The target was NusB, an antitermination factor from Streptomyces.

Target sequence: MAARNKARKRAFQILFEADQRGESVQSVLADWVRHSRTDDRQPPVGEFTMELVEGYAQYADRIDDLIVTYAVDWEIDRMPVVDRNILRLGAYELIWLDETPEPW

Starting nanobody, numbered sequentially along the chain as the target is: EVQLVESGGGLVQPGGSLRLSCAASGGTFSYYTYGWFRQAPGKEREFVAAINEYYDLTAYADSVKGRFTISADNSKNTAYLQMNSLKPEDTAVYYCAKENLLRPADWGQGTLVTVSS

Backbone model:
């Protein structure tokens, strides 16, 4: 559980950085992977972090549409942008990463 | 309604340091992302740094990494930008912004930083 929580925090940082710099989450992830190979102070990017970022990216249109719908329904005029990233990752984990098995 | 007031700009020599402040009033400070942007004469406004203190998140433009540090003090509703190793290319008006998801960012009026010999 602690390792997965650290991975979620790293994915959250990647999404935050992408939002602020105006870059894709895949581009920021690639930068992190490259920097972890050249800067010993940067830990390797774990597989669960990569799963979260790339999984979000795969379903981004659907996830972002869902979030906008709920934001309008709740009349949240000044929702923090960072809260969207929590919702992005949470939606991916709940809907697509769930332990529910795929049909054989 | 939030209001943002930047301060701390001025004239400094290359290699020098300045600390900018962005005091926020009205609305909630601690859950929001605050950013610094800058606009040099004849150029478009560009991202410098951002912080969300509640979630312990920071981001920096490549041009300032290692030289600038963004921080926040929730007890004072203030974000800070510590600028070290300043270069003439850092000369710009620096703006503080509060980010919103469904509305335009709230902007301050700006503070001028001039880095010159």

All structures here were modelled, and every effect on binding came from a computed assessment of the interface rather than from an experiment.

The first mutant carried Y31M, A50L, Y55F and E99Y, and it ranked far worse than the starting nanobody, which served as the reference. The model could not place it reliably on the target. In the reference, binder Y55 lay against target F12, V82 and I86 and hydrogen-bonded to D83, a bond phenylalanine cannot make. Binder A50 and E99 both met target Q20, so larger side chains may have crowded that spot, though no single edit could be blamed.

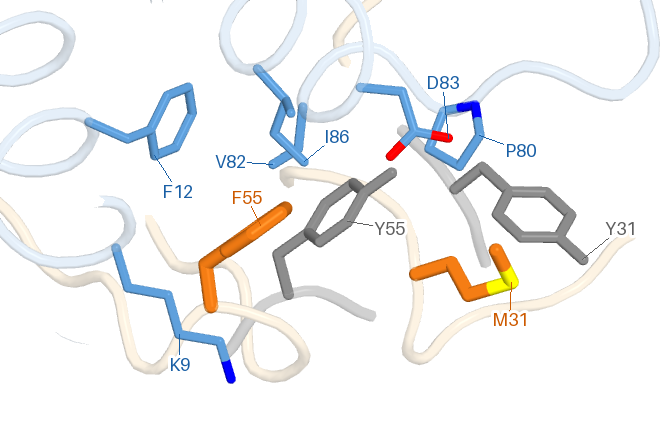
Y55F and Y31M near target F12, P80, V82 and D83, with old side chains in gray, new ones in orange and target residues in blue. These views use one predicted model apiece and draw its polar contacts as dashes; only those that persist from model to model count as bonds in the text.

With Y31F, Y32F and A59E, predicted affinity fell steeply, and the binding orientation became uncertain. Binder Y32 had hydrogen-bonded to the backbone of target R78, and A59 had rested against target F16, E17 and Q20. A glutamate at 59 would bring negative charge next to E17, a plausible source of repulsion.

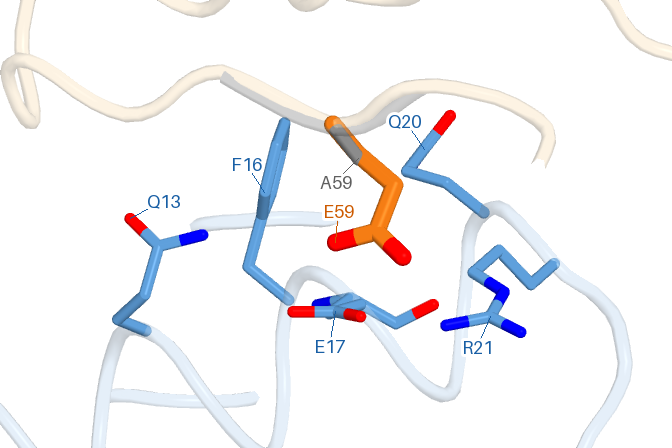
A59E, overlaid on the reference pose, with target F16, E17, Q20 and R21.

The pair N52D and L57Q was predicted to be very harmful, leaving no dependable model of the complex. In CDR2, N52 had touched target F16, while L57 covered F12, Q13 and F16 on the same helix. Adding charge and polarity over these aromatic rings probably made them costlier to bury.

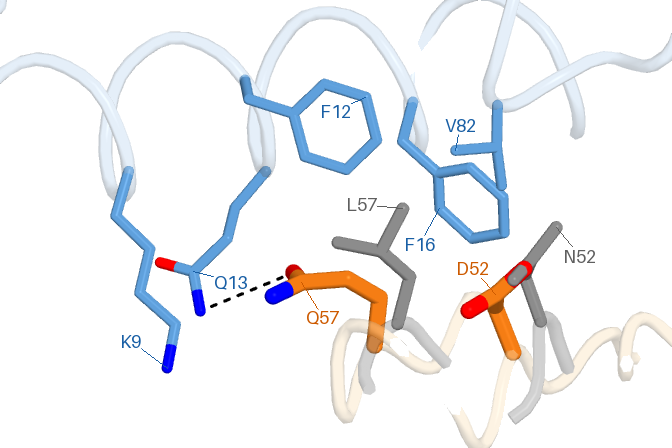
L57Q and N52D beside target F12, Q13 and F16.

A mutant combining Y31F and Y55E ranked worse, and its placement was unresolved. Binder Y31 had only grazed target P80 and V82. Y55E looked the likelier cause, since it offered a carboxylate to a hydrophobic patch bordered by the target's acidic D83.

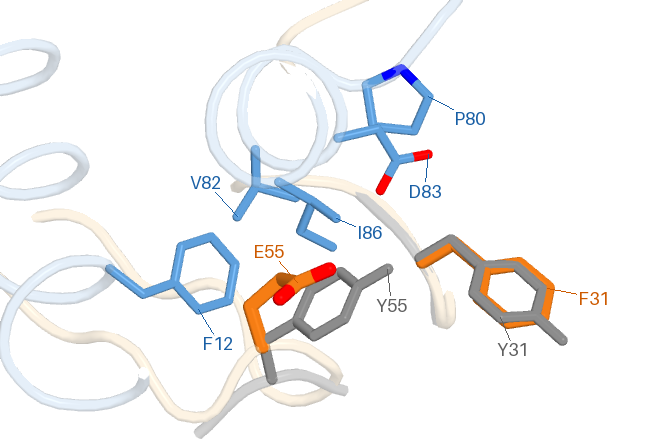
Y55E and Y31F, overlaid on the reference pose, near target F12, P80, V82 and D83.

Y32M with I51F was predicted to be harmless, with no real gain, so the reference stayed. Binder M32 gave up the tyrosine's contacts with target R78 and P80, and F51 made no lasting contact. Elsewhere, binder Y55 lost its bond to target D83, while D56 gained a salt bridge with target K9 and T33 reached V81. Gains and losses may have cancelled; neither tyrosine's hydrogen bond appeared indispensable.

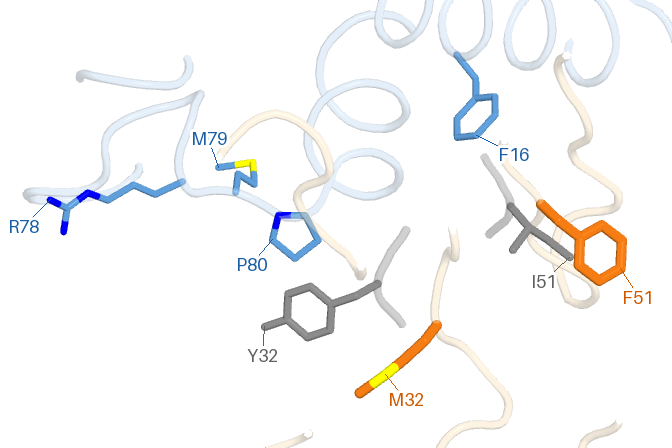
Y32M and I51F with target F16, R78 and P80.

The mutant bearing Y31R, T33N and D56G was predicted to bind worse and could not be docked with confidence. Binder T33 had leaned on target F16, whereas Y31 and D56 were marginal contacts. A more polar residue beside that ring may have hurt, but the edits could not be separated.

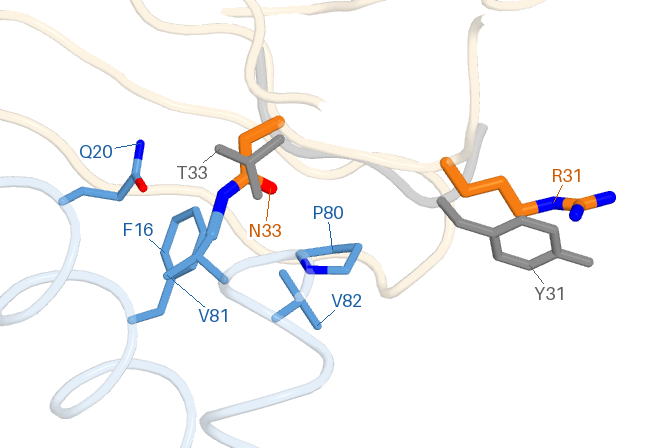
T33N and Y31R near target F16, P80, V81 and V82.

Y32Q, Y55N and L102Y together lowered predicted affinity sharply, and no trustworthy pose emerged. Two binder rings were removed, one from target R78 and P80 and one from F12, V82 and I86, while a bulkier residue replaced the leucine touching target A71. Lost nonpolar cover was one reasonable explanation.

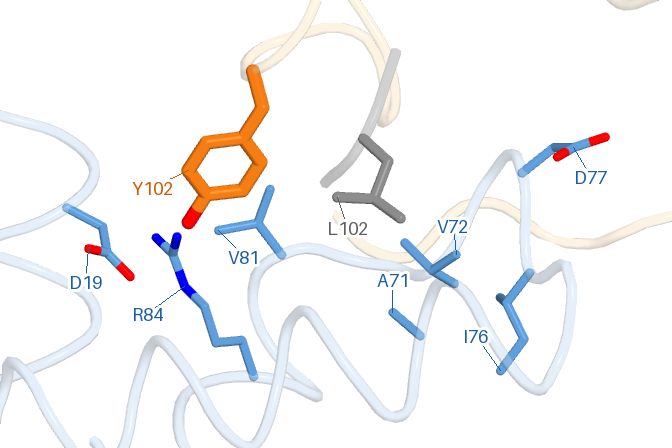
L102Y, overlaid on the reference pose, with target D19, A71, D77 and R84.

Four consecutive CDR3 edits, E99T, N100D, L101N and L102H, gave a mutant that ranked far better and became the reference. Binder T99 kept a side-chain hydrogen bond to target Q20 and added one from its backbone. Where N100 had only brushed the target, D100 sat against P80, hydrogen-bonded to the backbone of V81 and used its own backbone to bond to R84. V81 starts a helix, and the free amide groups at such a site suit an aspartate.

Binder N101 gave up the leucine's backbone bond to target M79 and its packing against M79 and R84. H102, however, traded the A71 contact for hydrogen bonds to target D19, R84 and the backbone of D77; histidine can both donate and accept, which fits a site of mixed charge. Binder Y55 lost target D83 and I86, while Y31 moved against D83. The new polar network probably drove the gain, although the credit belonged to the four edits jointly.

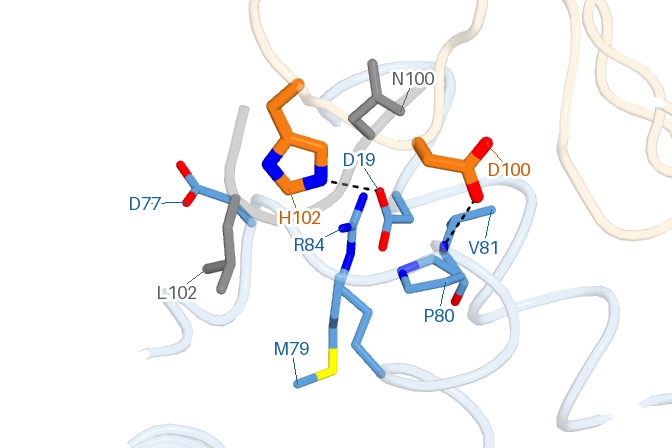
L102H and N100D, with the old binder overlaid on the new pose, among target D19, D77, P80, V81 and R84.

Adding T33S and A105D increased predicted affinity, and this mutant took over as the reference. Binder S33 had a lighter touch on target F16 and V81 than the threonine, position 105 stayed out of contact, and binder Y31 gained packing against target V82. The smaller serine may have let CDR1 settle, but the contacts did not clearly explain the improvement.

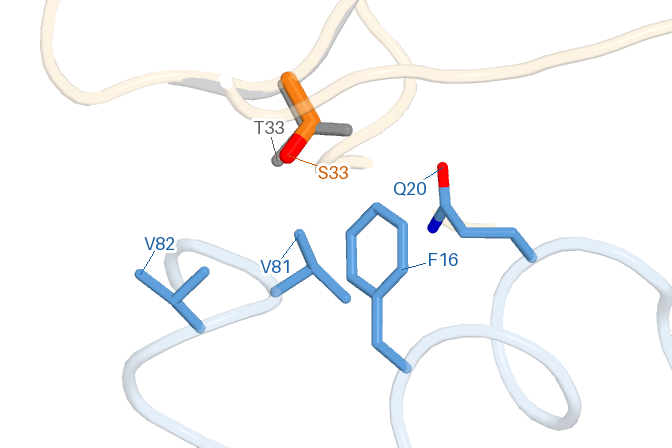
T33S beside target F16, Q20, V81 and V82.

Y31E, N52D and L57R made a mutant that was predicted to bind far worse, with no settled position on the target. By now binder Y31 lay across target P80, V82 and D83 and hydrogen-bonded to D83, which a glutamate would tend to repel. The other edits put charges over target F12, F16 and V82, again suggesting that this surface preferred neutral partners.

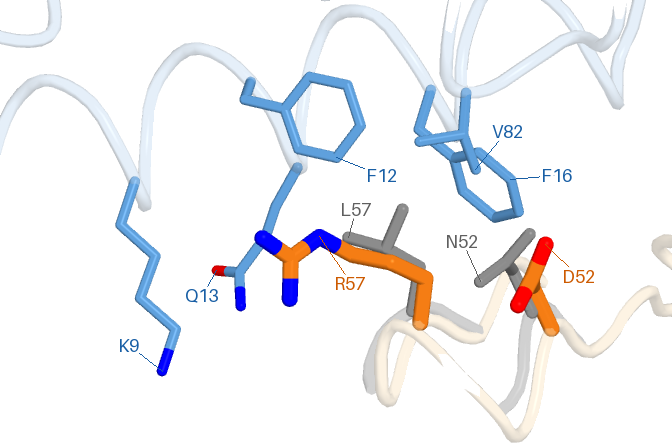
L57R and N52D near target F12, Q13, F16 and V82.

The combination of Y55I, L57F and R103S ranked far worse. Binder I55 kept target F12 and V82 and added F16. F57, though, left the leucine's contacts with F12 and Q13 and lay farther along the target helix, on F16, E17 and Q20. Binder A50, N52 and A59 each lost a contact, perhaps displaced by the ring. Position 103 had no persistent contact before or after.

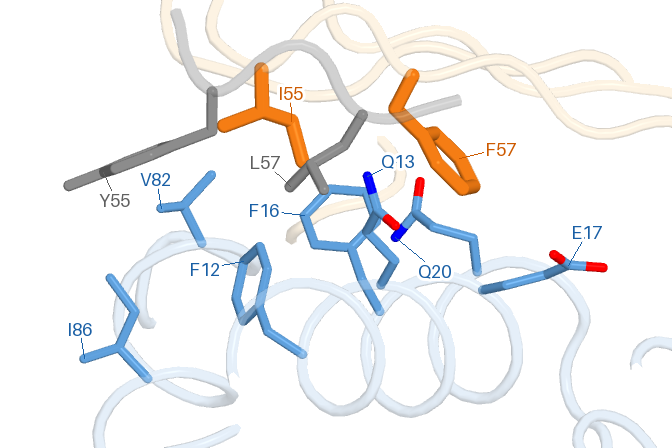
L57F and Y55I with target F12, Q13, F16, E17, Q20 and V82.

Y55I and L57F alone also caused a large decrease in predicted affinity, so R103S was not needed for the previous loss. Binder F57 again lay on target F16, E17 and Q20. Binder N52 lost target V82, A59 lost F16, and framework F47 lost Q20. Hydrophobic side chains evidently were not enough if their placement disturbed their neighbours.

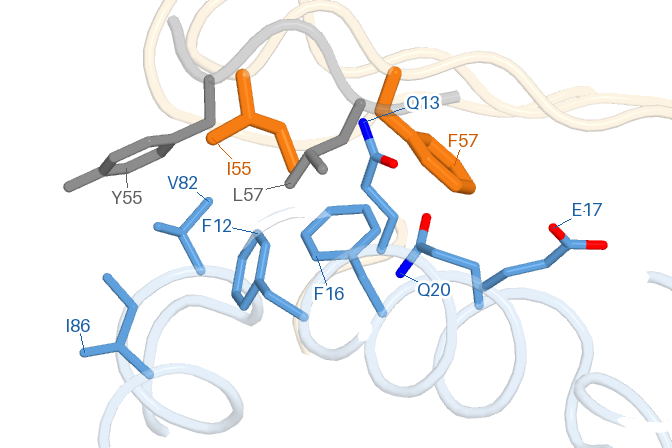
L57F and Y55I near target F12, F16, E17, Q20 and V82.

A50S with N101Y was predicted to be harmful. Binder S50 made a hydrogen bond to target Q20, and Y101 extended the asparagine's contact with target R78 to M79 and P80. Meanwhile binder D100 exchanged its side-chain bond to the V81 backbone for a backbone-to-backbone one, H102 lost packing against target D19, and Y31 lost V82. The new contacts seemed to come at the expense of more useful ones.

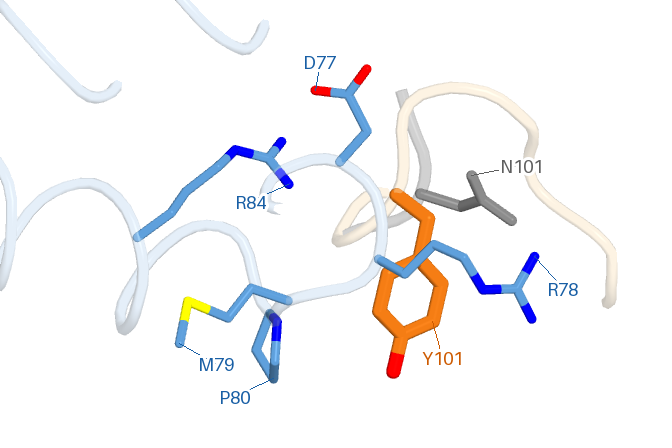
N101Y beside target R78, M79 and P80.

For Y32I, T99Y, D100A and N101K, the ranking was far worse and the pose unreliable. Alanine at 100 could not reproduce the side-chain bond to the backbone of target V81, and tyrosine at 99 was probably too large to meet Q20 as threonine had. Binder K101 would also bring positive charge near target R78.

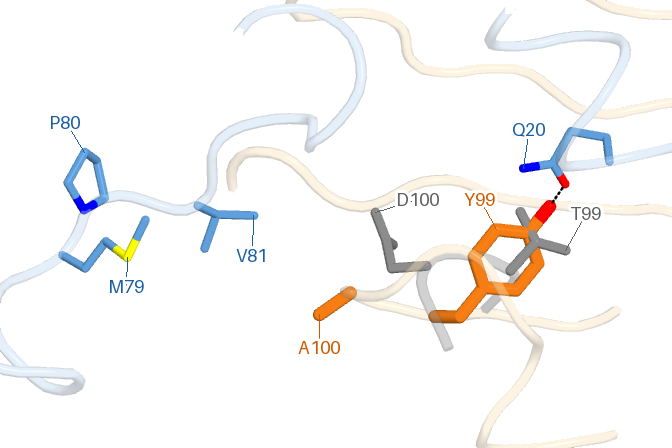
D100A and T99Y with target Q20, P80 and V81.

Predicted affinity after Y32M, D56Q and L57N was much lower. Binder M32 lost target P80, Q56 made no stable contact, and N57 kept target F12 and F16 but lost Q13. Since Y32M had been tolerated earlier, albeit in another background, suspicion fell on CDR2, particularly the polar amide set against two phenylalanines.

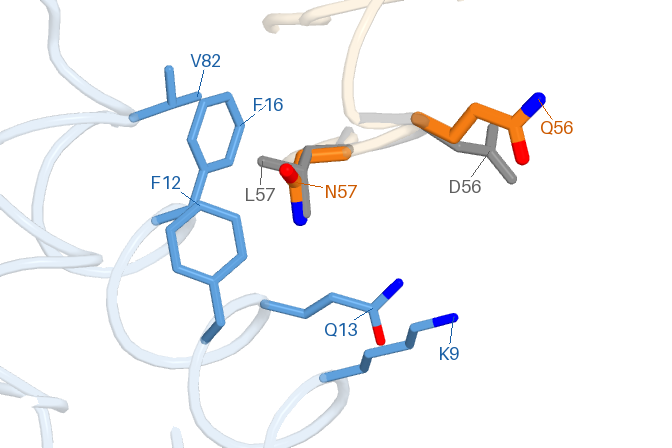
L57N and D56Q near target F12, Q13 and F16.

The mutant with Y31N, Y32Q, T58Y and D100N was predicted to bind much worse. Both edited CDR1 residues came away from the target, giving up P80, V82 and D83, while binder Y58 only skimmed F16 and E17. Binder N100 retained just a backbone-to-backbone bond with target V81, and H102 lost its bonds to D77. Weakening CDR1 and CDR3 together plausibly accounted for the drop.

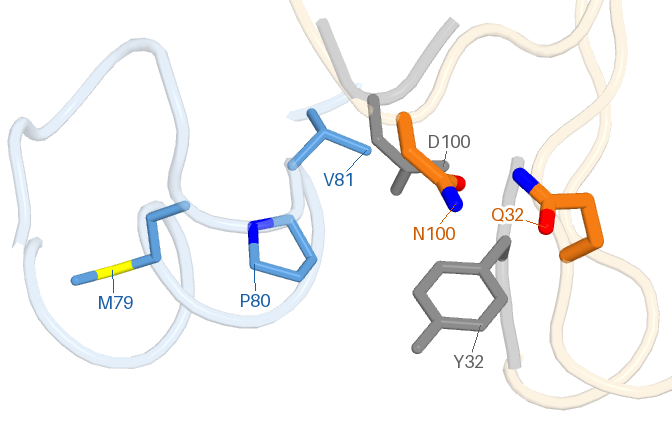
D100N and Y32Q beside target M79, P80 and V81.

Y55I, D56G and L57F together ranked better, and the mutant became the reference. Binder I55 again touched target F12, F16 and V82, but F57 now covered K9, F12, Q13 and F16 instead of shifting toward Q20. Binder R103 regained the salt bridge with target D77 seen in the starting design, although N52 still lost V82 and A59 lost F16.

Only D56G distinguished this mutant from the Y55I and L57F pair that had ranked far worse, so it made the difference in this setting. G56 had no steady contact of its own. Because glycine permits backbone angles that other residues resist, it probably let the CDR2 turn seat both hydrophobic side chains. Its earlier appearance with Y31R and T33N showed that it did not guarantee a gain.

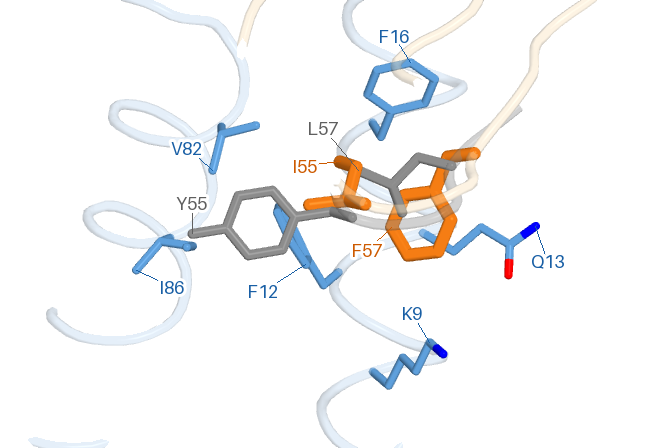
L57F and Y55I with target K9, F12, Q13, F16 and V82.

Y31K, I51T and D100N were predicted to be strongly harmful, and the model found no convincing arrangement. Binder I51 had been peripheral, but Y31 had covered target P80, V82 and D83, and D100 had bonded to the V81 backbone. Asparagine keeps the shape of aspartate without the charge, which may matter at the start of a helix, although D100N was never tested alone.

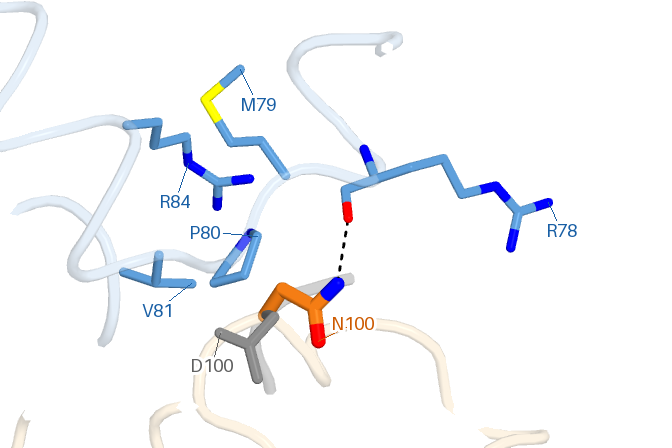
D100N among target M79, P80, V81 and R84.

The best design overall therefore carried T33S, Y55I, D56G, L57F, E99T, N100D, L101N, L102H and A105D. It ranked far better than the starting nanobody, and its interface was predicted with confidence.

Final sequence: EVQLVESGGGLVQPGGSLRLSCAASGGTFSYYSYGWFRQAPGKEREFVAAINEYIGFTAYADSVKGRFTISADNSKNTAYLQMNSLKPEDTAVYYCAKTDNHRPDDWGQGTLVTVSS

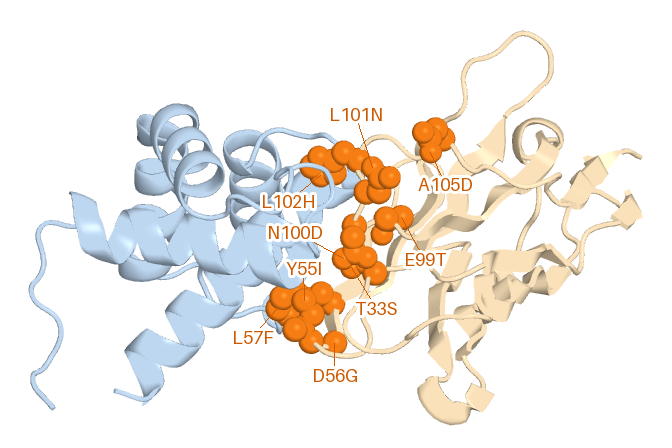
The final complex, with the target pale blue, the binder pale orange and side chains that differ from the start as orange spheres.

Taken together, the predictions favored nonpolar cover over target F12, F16 and V82. Binder I55 and F57 supplied it, but were favored only with glycine between them, and neutral N52 lay alongside. Next door, the predictions favored keeping Y31 against target P80, V82 and D83, while Y32 appeared more negotiable.

In CDR3, they favored compact polar side chains: T99 for target Q20, D100 for the backbone at V81, and H102 for D19, D77 and R84. At the edges, binder R103 paired with target D77 and framework D62 with R21, while framework F47 and the small A50 rested against Q20.

The predictions disfavored mutants that put charged or polar replacements at binder 52, 55 or 57, tyrosine at 99 or 101, or anything in place of D100, though these edits always came with others. They also argued against adding contacts that displaced the existing CDR2 packing or CDR3 hydrogen bonds.